# Designing an antibody Fv against a Lysinibacillus DUF4183 protein

The target is a DUF4183 domain-containing protein from Lysinibacillus: MSIINHQSNLSKPFLSIPELNKNEQTLFKIPKKATIFEYYSVSDGYKKIFTNNDSLSGYGEQKIQDTENVSLYNLFINGVLQPSATYKIEDEKLILTTDDVPIKGSPIILQMILI

The starting Fv, numbered sequentially along each chain: VH: EVQLQESGPSLVKPSQTLSLTCSVTGDSITIDYISWIRKFPGNKLEYMGYILDDGSTNYHPSLKSRISITRDTSKNQYYLQLNSVTTEDTATYYCASNSAMVWGAGTTVTVSS VL: DIVLTQSPATLSVTPGDSVSLSCRASQSVNKLLHWYQQKSHESPRLLIKYASSLQSGIPSRFSGSGSGTDFTLSINSVETEDFGMYFCQQNQDDPRTFGGGTKLEIK

A model of the two together, with the target as the first chain:
Amino acid sequence: MSIINHQSNLSKPFLSIPELNKNEQTLFKIPKKATIFEYYSVSDGYKKIFTNNDSLSGYGEQKIQDTENVSLYNLFINGVLQPSATYKIEDEKLILTTDDVPIKGSPIILQMILI
Amino acid sequence: EVQLQESGPSLVKPSQTLSLTCSVTGDSITIDYISWIRKFPGNKLEYMGYILDDGSTNYHPSLKSRISITRDTSKNQYYLQLNSVTTEDTATYYCASNSAMVWGAGTTVTVSS
Amino acid sequence: DIVLTQSPATLSVTPGDSVSLSCRASQSVNKLLHWYQQKSHESPRLLIKYASSLQSGIPSRFSGSGSGTDFTLSINSVETEDFGMYFCQQNQDDPRTFGGGTKLEIK
Repeated sequence: MSIINHQSNLSKPFLSIPELNKNEQTLFKIPKKATIFEYYSVSDGYKKIFTNNDSLSGYGEQKIQDTENVSLYNLFINGVLQPSATYKIEDEKLILTTDDVPIKGSPIILQMILI
Repeated sequence: EVQLQESGPSLVKPSQTLSLTCSVTGDSITIDYISWIRKFPGNKLEYMGYILDDGSTNYHPSLKSRISITRDTSKNQYYLQLNSVTTEDTATYYCASNSAMVWGAGTTVTVSS
Repeated sequence: DIVLTQSPATLSVTPGDSVSLSCRASQSVNKLLHWYQQKSHESPRLLIKYASSLQSGIPSRFSGSGSGTDFTLSINSVETEDFGMYFCQQNQDDPRTFGGGTKLEIK
């Protein structure tokens, strides 16, 4: 059965495909999955500072994480993405910096994306 | 953490003004508003009103003519004033913060001659 | 004013029983309904916020459900420290209001 190893020797006279080095092989790797943590709360119509005590249980008990641990924040109030200039994160608190307060009952969703 | 403590007289005569103080200690910068709530004999609770961090107030309509909630932010103190009290104002009075998540210990006030 | 009607007024149980407490609102409060416990000689303690979210530090035997006008607080396997008063409270509308309470007592 030595003929079973008969290789197709039909190499076509084509340009060789360059071999990718280890670093270039990394560049063609499937894009990294992002890890998403989500903090959920609800506006009472008065609060501008949201802490982990304000979180809703049953939606994953996600903590507000400070900036050194998070690549990107997205804040949604009543389903609307908020500009980053309208809030800040410090000391595990979400602080709204606008004069307006979210309408009572509005869902507050802070996405924390780690890459 | 925030801690709240009510203080004031335990006995007030009918027709007088009840004045109570809520003293706030701890991390008061996170307080958005302070509420006053009372519990009557018989375990009925009444949400009397609240004061926001900008000084604006909201009062229970049945109390609106007699109630005043004020504050002194330099002392971290909040005040309840209830004018023209009757024996029906006998209750335990509480201050509470952050949508009534943190409550003071309460102070019992008896209105009696 | 939104009236919150709690039932039963008194509930007598043996430790280990599972119980449900009802709160019915005269008009919709959406999910802006909260549950408090008050034991003798103590201040009220928040148990459940926004109908179903368990407050930090509260035992998992407590749970809440409902939206709109009908709400339930459930206690799975009542313990001796659970006896006391239970109040629902809404902040959908001003004035904010409490229910009349349910007394949970030992049988």

All structures and effects described here come from computation, not from experiment.

## The heavy loops and their surroundings

What happens with heavy Y33→V and light Q55→Y? Heavy Y33 hydrogen-bonds to target D44 and lies against Y46, while light Q55 only grazes target N53. The pair is predicted to destabilize the complex, and no reliable pose emerges. Valine lacks tyrosine's ring and hydroxyl, which may matter, but either mutation could be responsible.

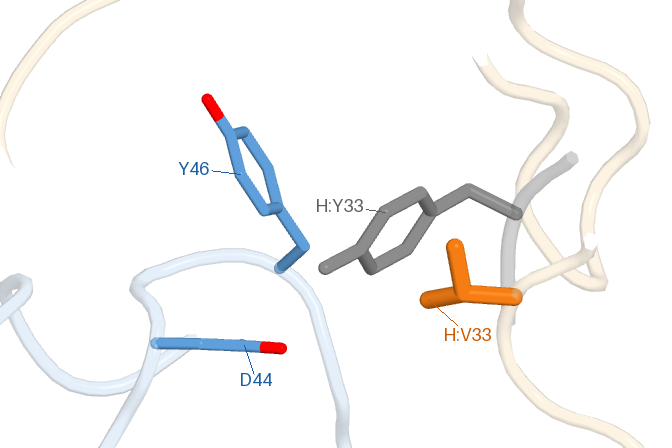
Heavy Y33→V near target D44 and Y46, with the old side chain gray, the new one orange and the target blue. Throughout, dashed lines are the polar contacts of just the one model drawn; the description keeps to bonds found in a majority of the models.

How do heavy D32→Y and S99→D fare? D32 forms a salt bridge with target K47, and S99 hydrogen-bonds to target D44. Together they are predicted to stabilize the complex, making this the best design so far. Y32 rests against target K47, K48 and I49 and hydrogen-bonds to the I49 backbone. That broader contact may outweigh placing D99 against the like-charged D44, though neither mutation is tested alone.

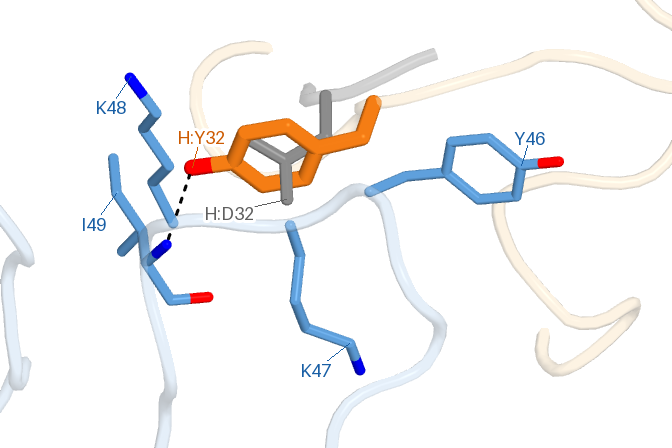
Heavy D32→Y beside target Y46, K47, K48 and I49.

What if the same positions change again, with heavy Y32→A and D99→L? Y32 covers target K47 to I49, and D99 sits against target D44. The model predicts a more stable complex, and both mutations carry forward. A32 nestles against target Y46 and K47, L99 makes no lasting target contact, and heavy T30 gains a backbone hydrogen bond to K47 and contact with K93. Relief of charge repulsion and a closer-fitting loop could both contribute.

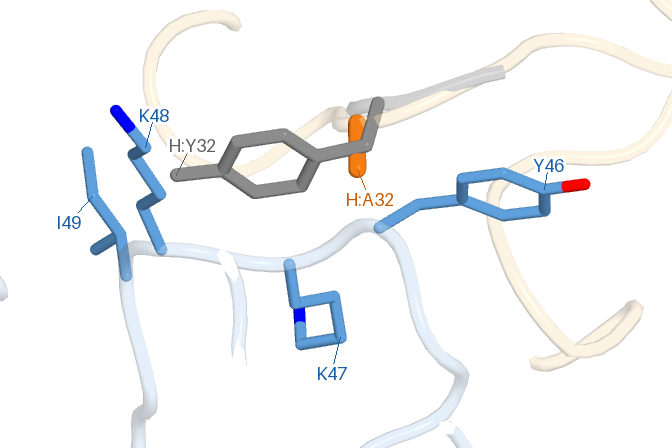
Heavy Y32→A beside target Y46, K47, K48 and I49.

What does heavy A32→Y do on its own? Alanine here touches target Y46 and K47. Restoring tyrosine is predicted to destabilize the complex greatly, so alanine stays. The variant cannot be placed with confidence. Since tyrosine was accommodated alongside heavy D99, its fit apparently depends on the rest of the site.

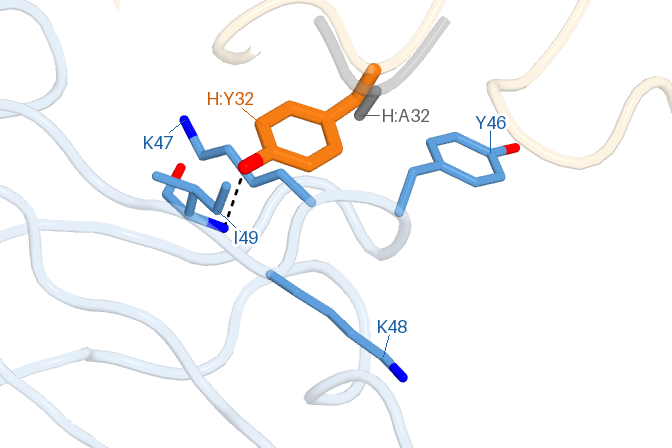
Heavy A32→Y with target Y46, K47, K48 and I49.

## Light CDR-L2 and the target's N53 to S57 stretch

How does heavy L99→G combine with light S53→T? L99 has no steady target partner, whereas light S53 touches target L56 and hydrogen-bonds to the backbone and side chain of S57. A large destabilization is predicted against the best design so far. With no dependable pose, the cause is uncertain: glycine may loosen CDR-H3, or threonine's extra methyl may crowd the serine's bonds.

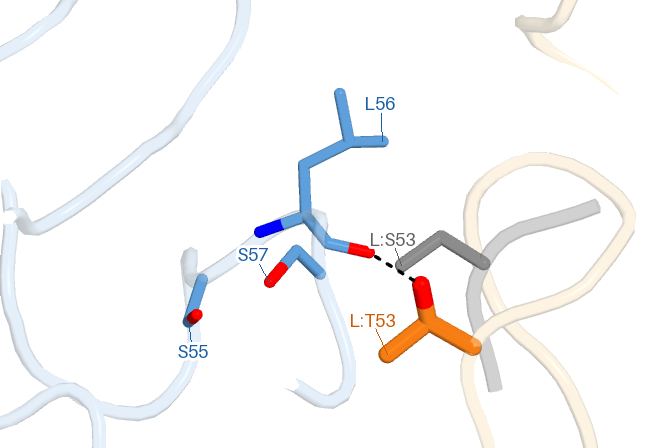
Light S53→T next to target S55, L56 and S57.

What comes of light K49→Y? This framework lysine hydrogen-bonds to the backbone of target N53 and S55. The mutation alone is predicted to destabilize the complex severely, leaving its arrangement unresolved. Lysine's flexible, charged tip can serve several backbone carbonyls at once, which a rigid tyrosine probably cannot.

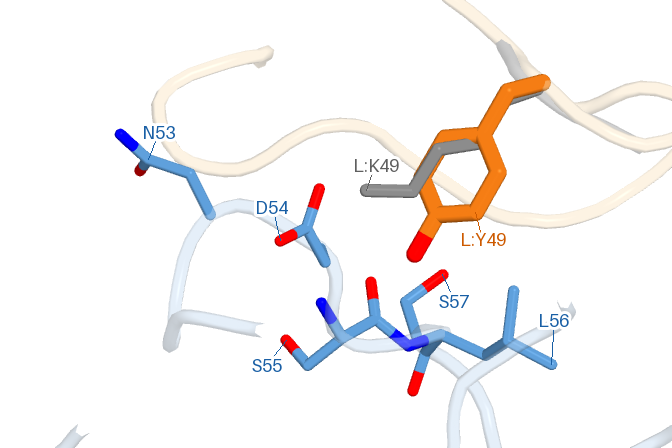
Light K49→Y laid onto the earlier pose, near target N53 to S57.

And light S53→T paired with light D94→E? S53 holds target L56 and S57, while D94 just brushes target Y46. The complex is predicted to be far less stable, and no trustworthy pose results. Both variants containing T53 fare badly, casting suspicion on the added methyl, but each carries another mutation.

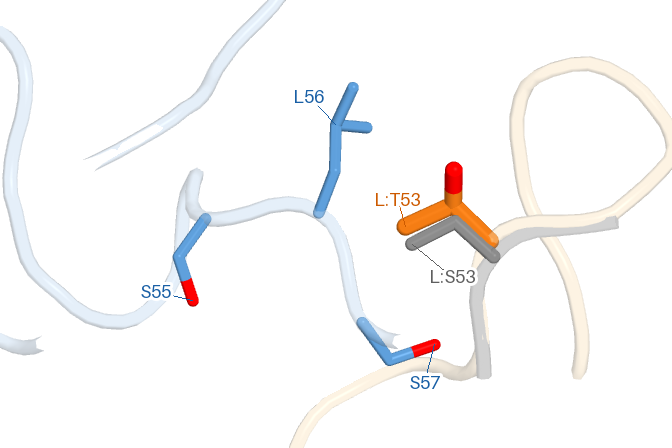
Light S53→T laid onto the earlier pose, beside target S55, L56 and S57.

## Contacts across both chains

What follows from heavy T30→Y with light Q55→Y? T30 touches target T51 and K93 and makes a backbone hydrogen bond to K47, while Q55 skims target N53. The pair is predicted to destabilize the complex sharply, and the binding geometry becomes uncertain. Either ring might be too bulky, and light Y55 also featured in the first round.

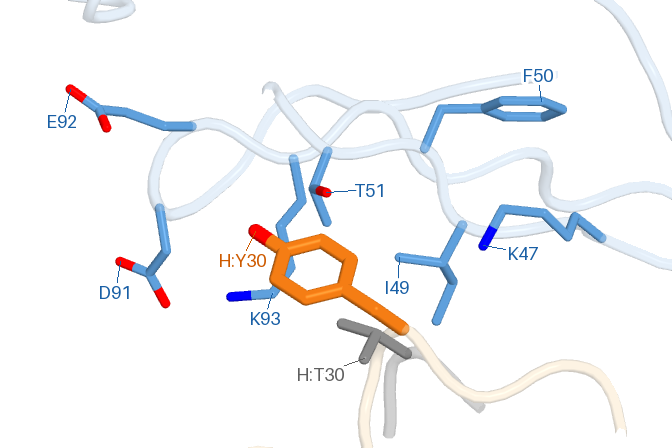
Heavy T30→Y laid onto the earlier pose, among target residues including K47, I49, T51 and K93.

Where do light Y50→H and D93→W lead? Light Y50 leans on target V42, and D93 makes only glancing contact with target K104. Predicted stability falls steeply, with no convincing placement of the Fv. The smaller, more polar histidine may cover valine poorly, or tryptophan may disturb CDR-L3.

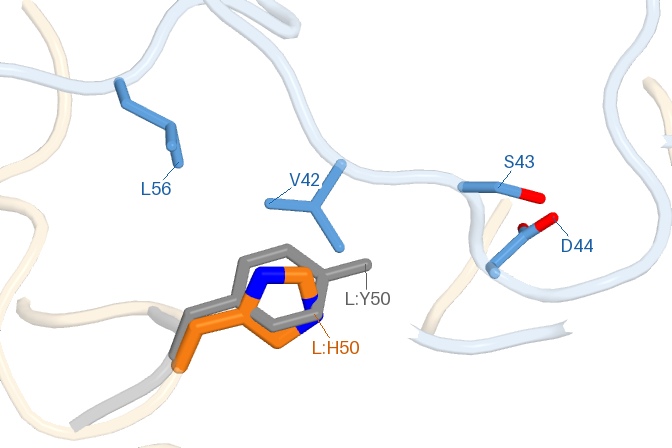
Light Y50→H laid onto the earlier pose, near target V42, S43, D44 and L56.

What about heavy Y33→F with light S53→N? Y33 now contacts only target Y46, and S53 still engages target L56 and S57. These modest changes are predicted to destabilize the complex greatly and yield no reliable pose. Phenylalanine keeps the ring but loses the hydroxyl, while asparagine may be too long for serine's bonding geometry. Their effects cannot be separated.

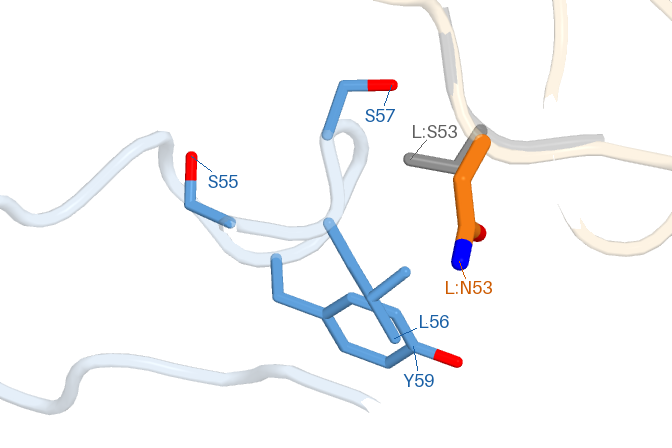
Light S53→N laid onto the earlier pose, beside target S55, L56, S57 and Y59.

How does the complex respond to light K49→S and Q92→W? K49 reaches the backbone of target N53 and S55, and Q92 bonds to target K104 through its own backbone. The prediction is a major loss of stability, without a settled pose. Serine is probably too short to replace lysine, consistent with the earlier result at this position, though tryptophan may contribute too.

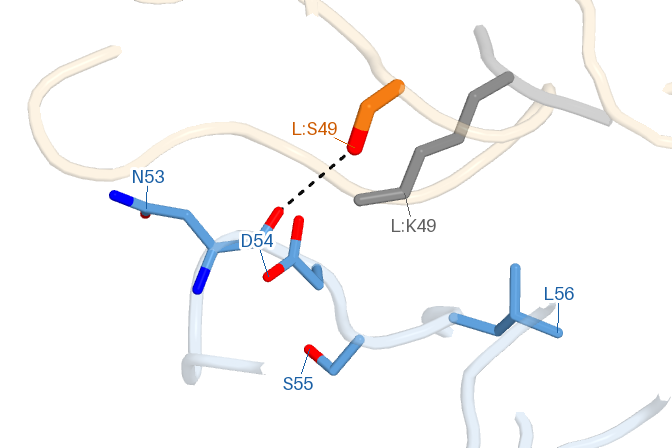
Light K49→S near target N53, D54, S55 and L56.

What is the effect of heavy T30→V with light N91→P? T30 meets target K47, T51 and K93, while the N91 backbone hydrogen-bonds to target K104. The combination is predicted to be strongly destabilizing, and its pose is doubtful. Valine keeps threonine's shape but drops its hydroxyl, and proline constrains the backbone, possibly turning it away from K104.

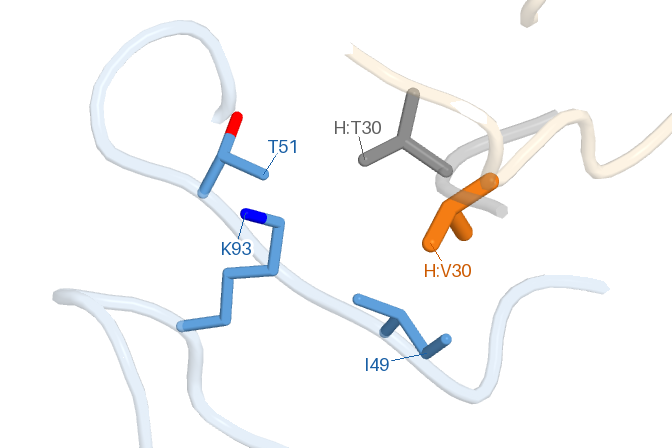
Heavy T30→V laid onto the earlier pose, near target I49, T51 and K93.

What happens when heavy T30→A joins light S53→A? T30 sits against target T51 and K93 and bonds to K47, while S53 engages target L56 and S57. Trimming both is predicted to destabilize the complex badly. No credible pose shows which loss matters, but alanine offers less surface than threonine and cannot supply serine's side-chain hydrogen bonds.

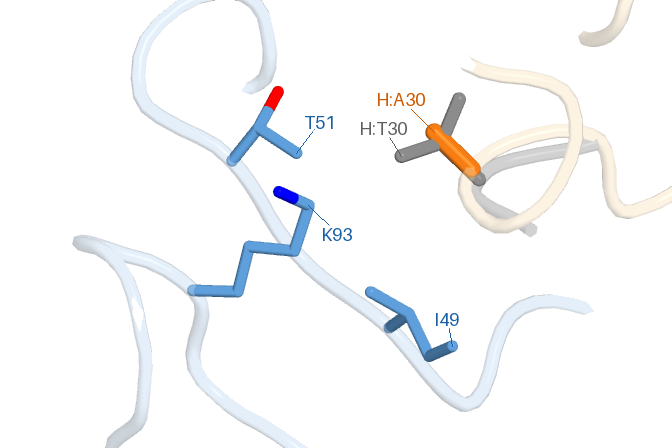
Heavy T30→A laid onto the earlier pose, near target I49, T51 and K93.

How does heavy A32→T compare with the best design so far? A32 lies against target Y46 and K47. Threonine is predicted to make the complex much less stable, with no clear binding arrangement. Together with the tyrosine result, this suggests little spare room here once heavy L99 is present.

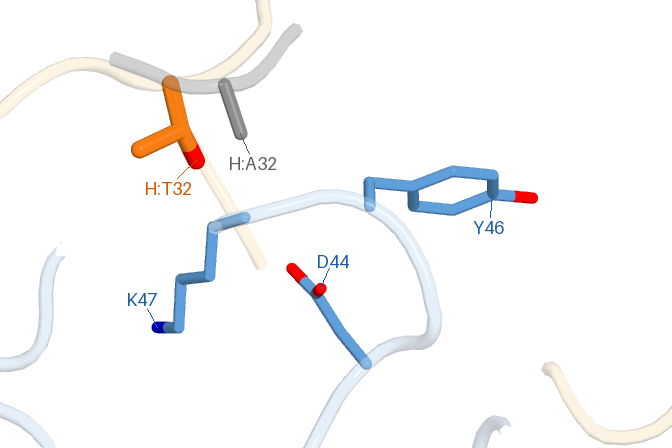
Heavy A32→T beside target D44, Y46 and K47.

## The light loops around target K104

What do light L32→K and R96→N bring? L32 rests on target K104, and R96 now scarcely reaches target Y46. A large destabilization is predicted, and the Fv finds no dependable position. A lysine facing K104 could be repelled, although losing the arginine may also matter.

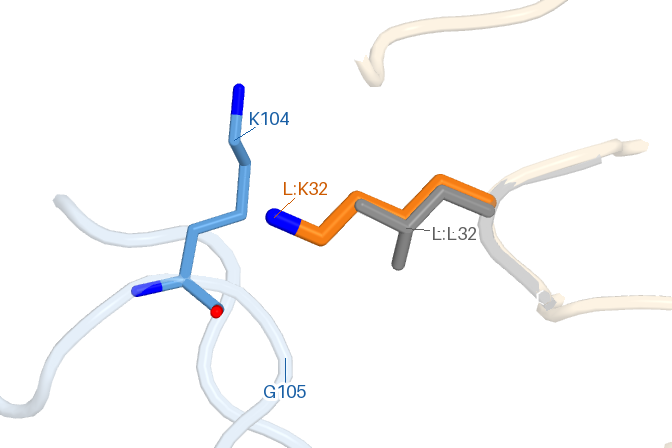
Light L32→K laid onto the earlier pose, next to target K104 and G105.

What does light L32→W do? The leucine's only target partner is K104. Tryptophan is predicted to stabilize the complex and is kept. Its broad ring spans target D44, K104 and G105, probably filling space that leucine leaves open. Light Y50 gains contact with target L56 and light Q55 bonds to the target N53 backbone, while heavy T30 loses its bond to K47.

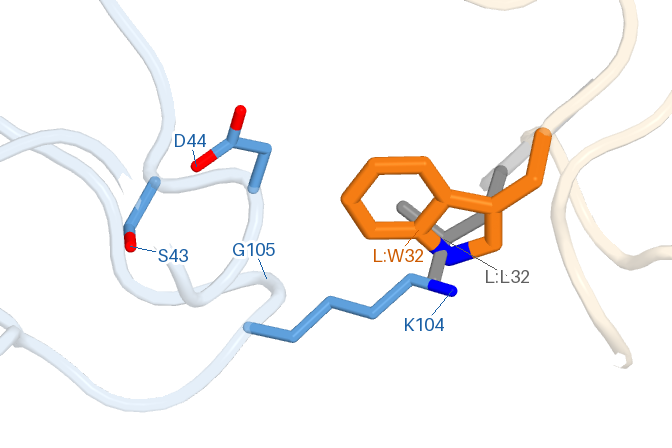
Light L32→W among target S43, D44, K104 and G105.

## The resulting interface

Which design comes out best? It carries heavy D32→A, heavy S99→L and light L32→W. Its complex is predicted to be far more stable than the starting one, with moderate confidence in the modelled interface.

Its sequence is: VH: EVQLQESGPSLVKPSQTLSLTCSVTGDSITIAYISWIRKFPGNKLEYMGYILDDGSTNYHPSLKSRISITRDTSKNQYYLQLNSVTTEDTATYYCASNLAMVWGAGTTVTVSS VL: DIVLTQSPATLSVTPGDSVSLSCRASQSVNKWLHWYQQKSHESPRLLIKYASSLQSGIPSRFSGSGSGTDFTLSINSVETEDFGMYFCQQNQDDPRTFGGGTKLEIK

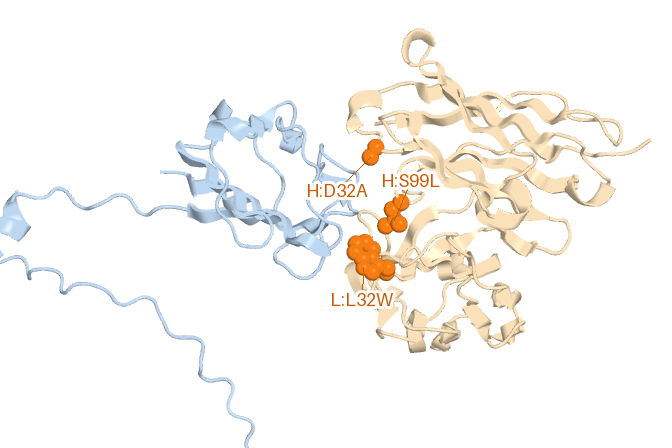
The whole final complex, with the target pale blue, the binder pale orange and side chains that differ from the start as orange spheres.

What does this target want from a binder? The predictions most directly favor a broad aromatic at light 32 over target D44, K104 and G105, a small alanine at heavy 32 against target Y46 and K47, and lysine at light 49 reaching the backbone of target N53 and S55. Heavy L99 accompanies that alanine, placing no negative charge near target D44.

The modelled interface also surrounds target Y46 with heavy Y33, Y50 and L52, pairs heavy D27 with target K93, and sets heavy T30 against target T51 and K93. Light Y50 covers target V42 and L56, the small hydroxyl side chain of light S53 bonds to target S57, and the backbones of light N91 and Q92 hold target K104. Keeping these looks sensible, though they were changed only in pairs or not at all.

The predictions argue against enlarging heavy A32 in this setting or replacing light K49. More tentatively, they disfavor changing light S53, heavy T30 or heavy Y33, putting proline at light 91, or facing target K104 with another lysine.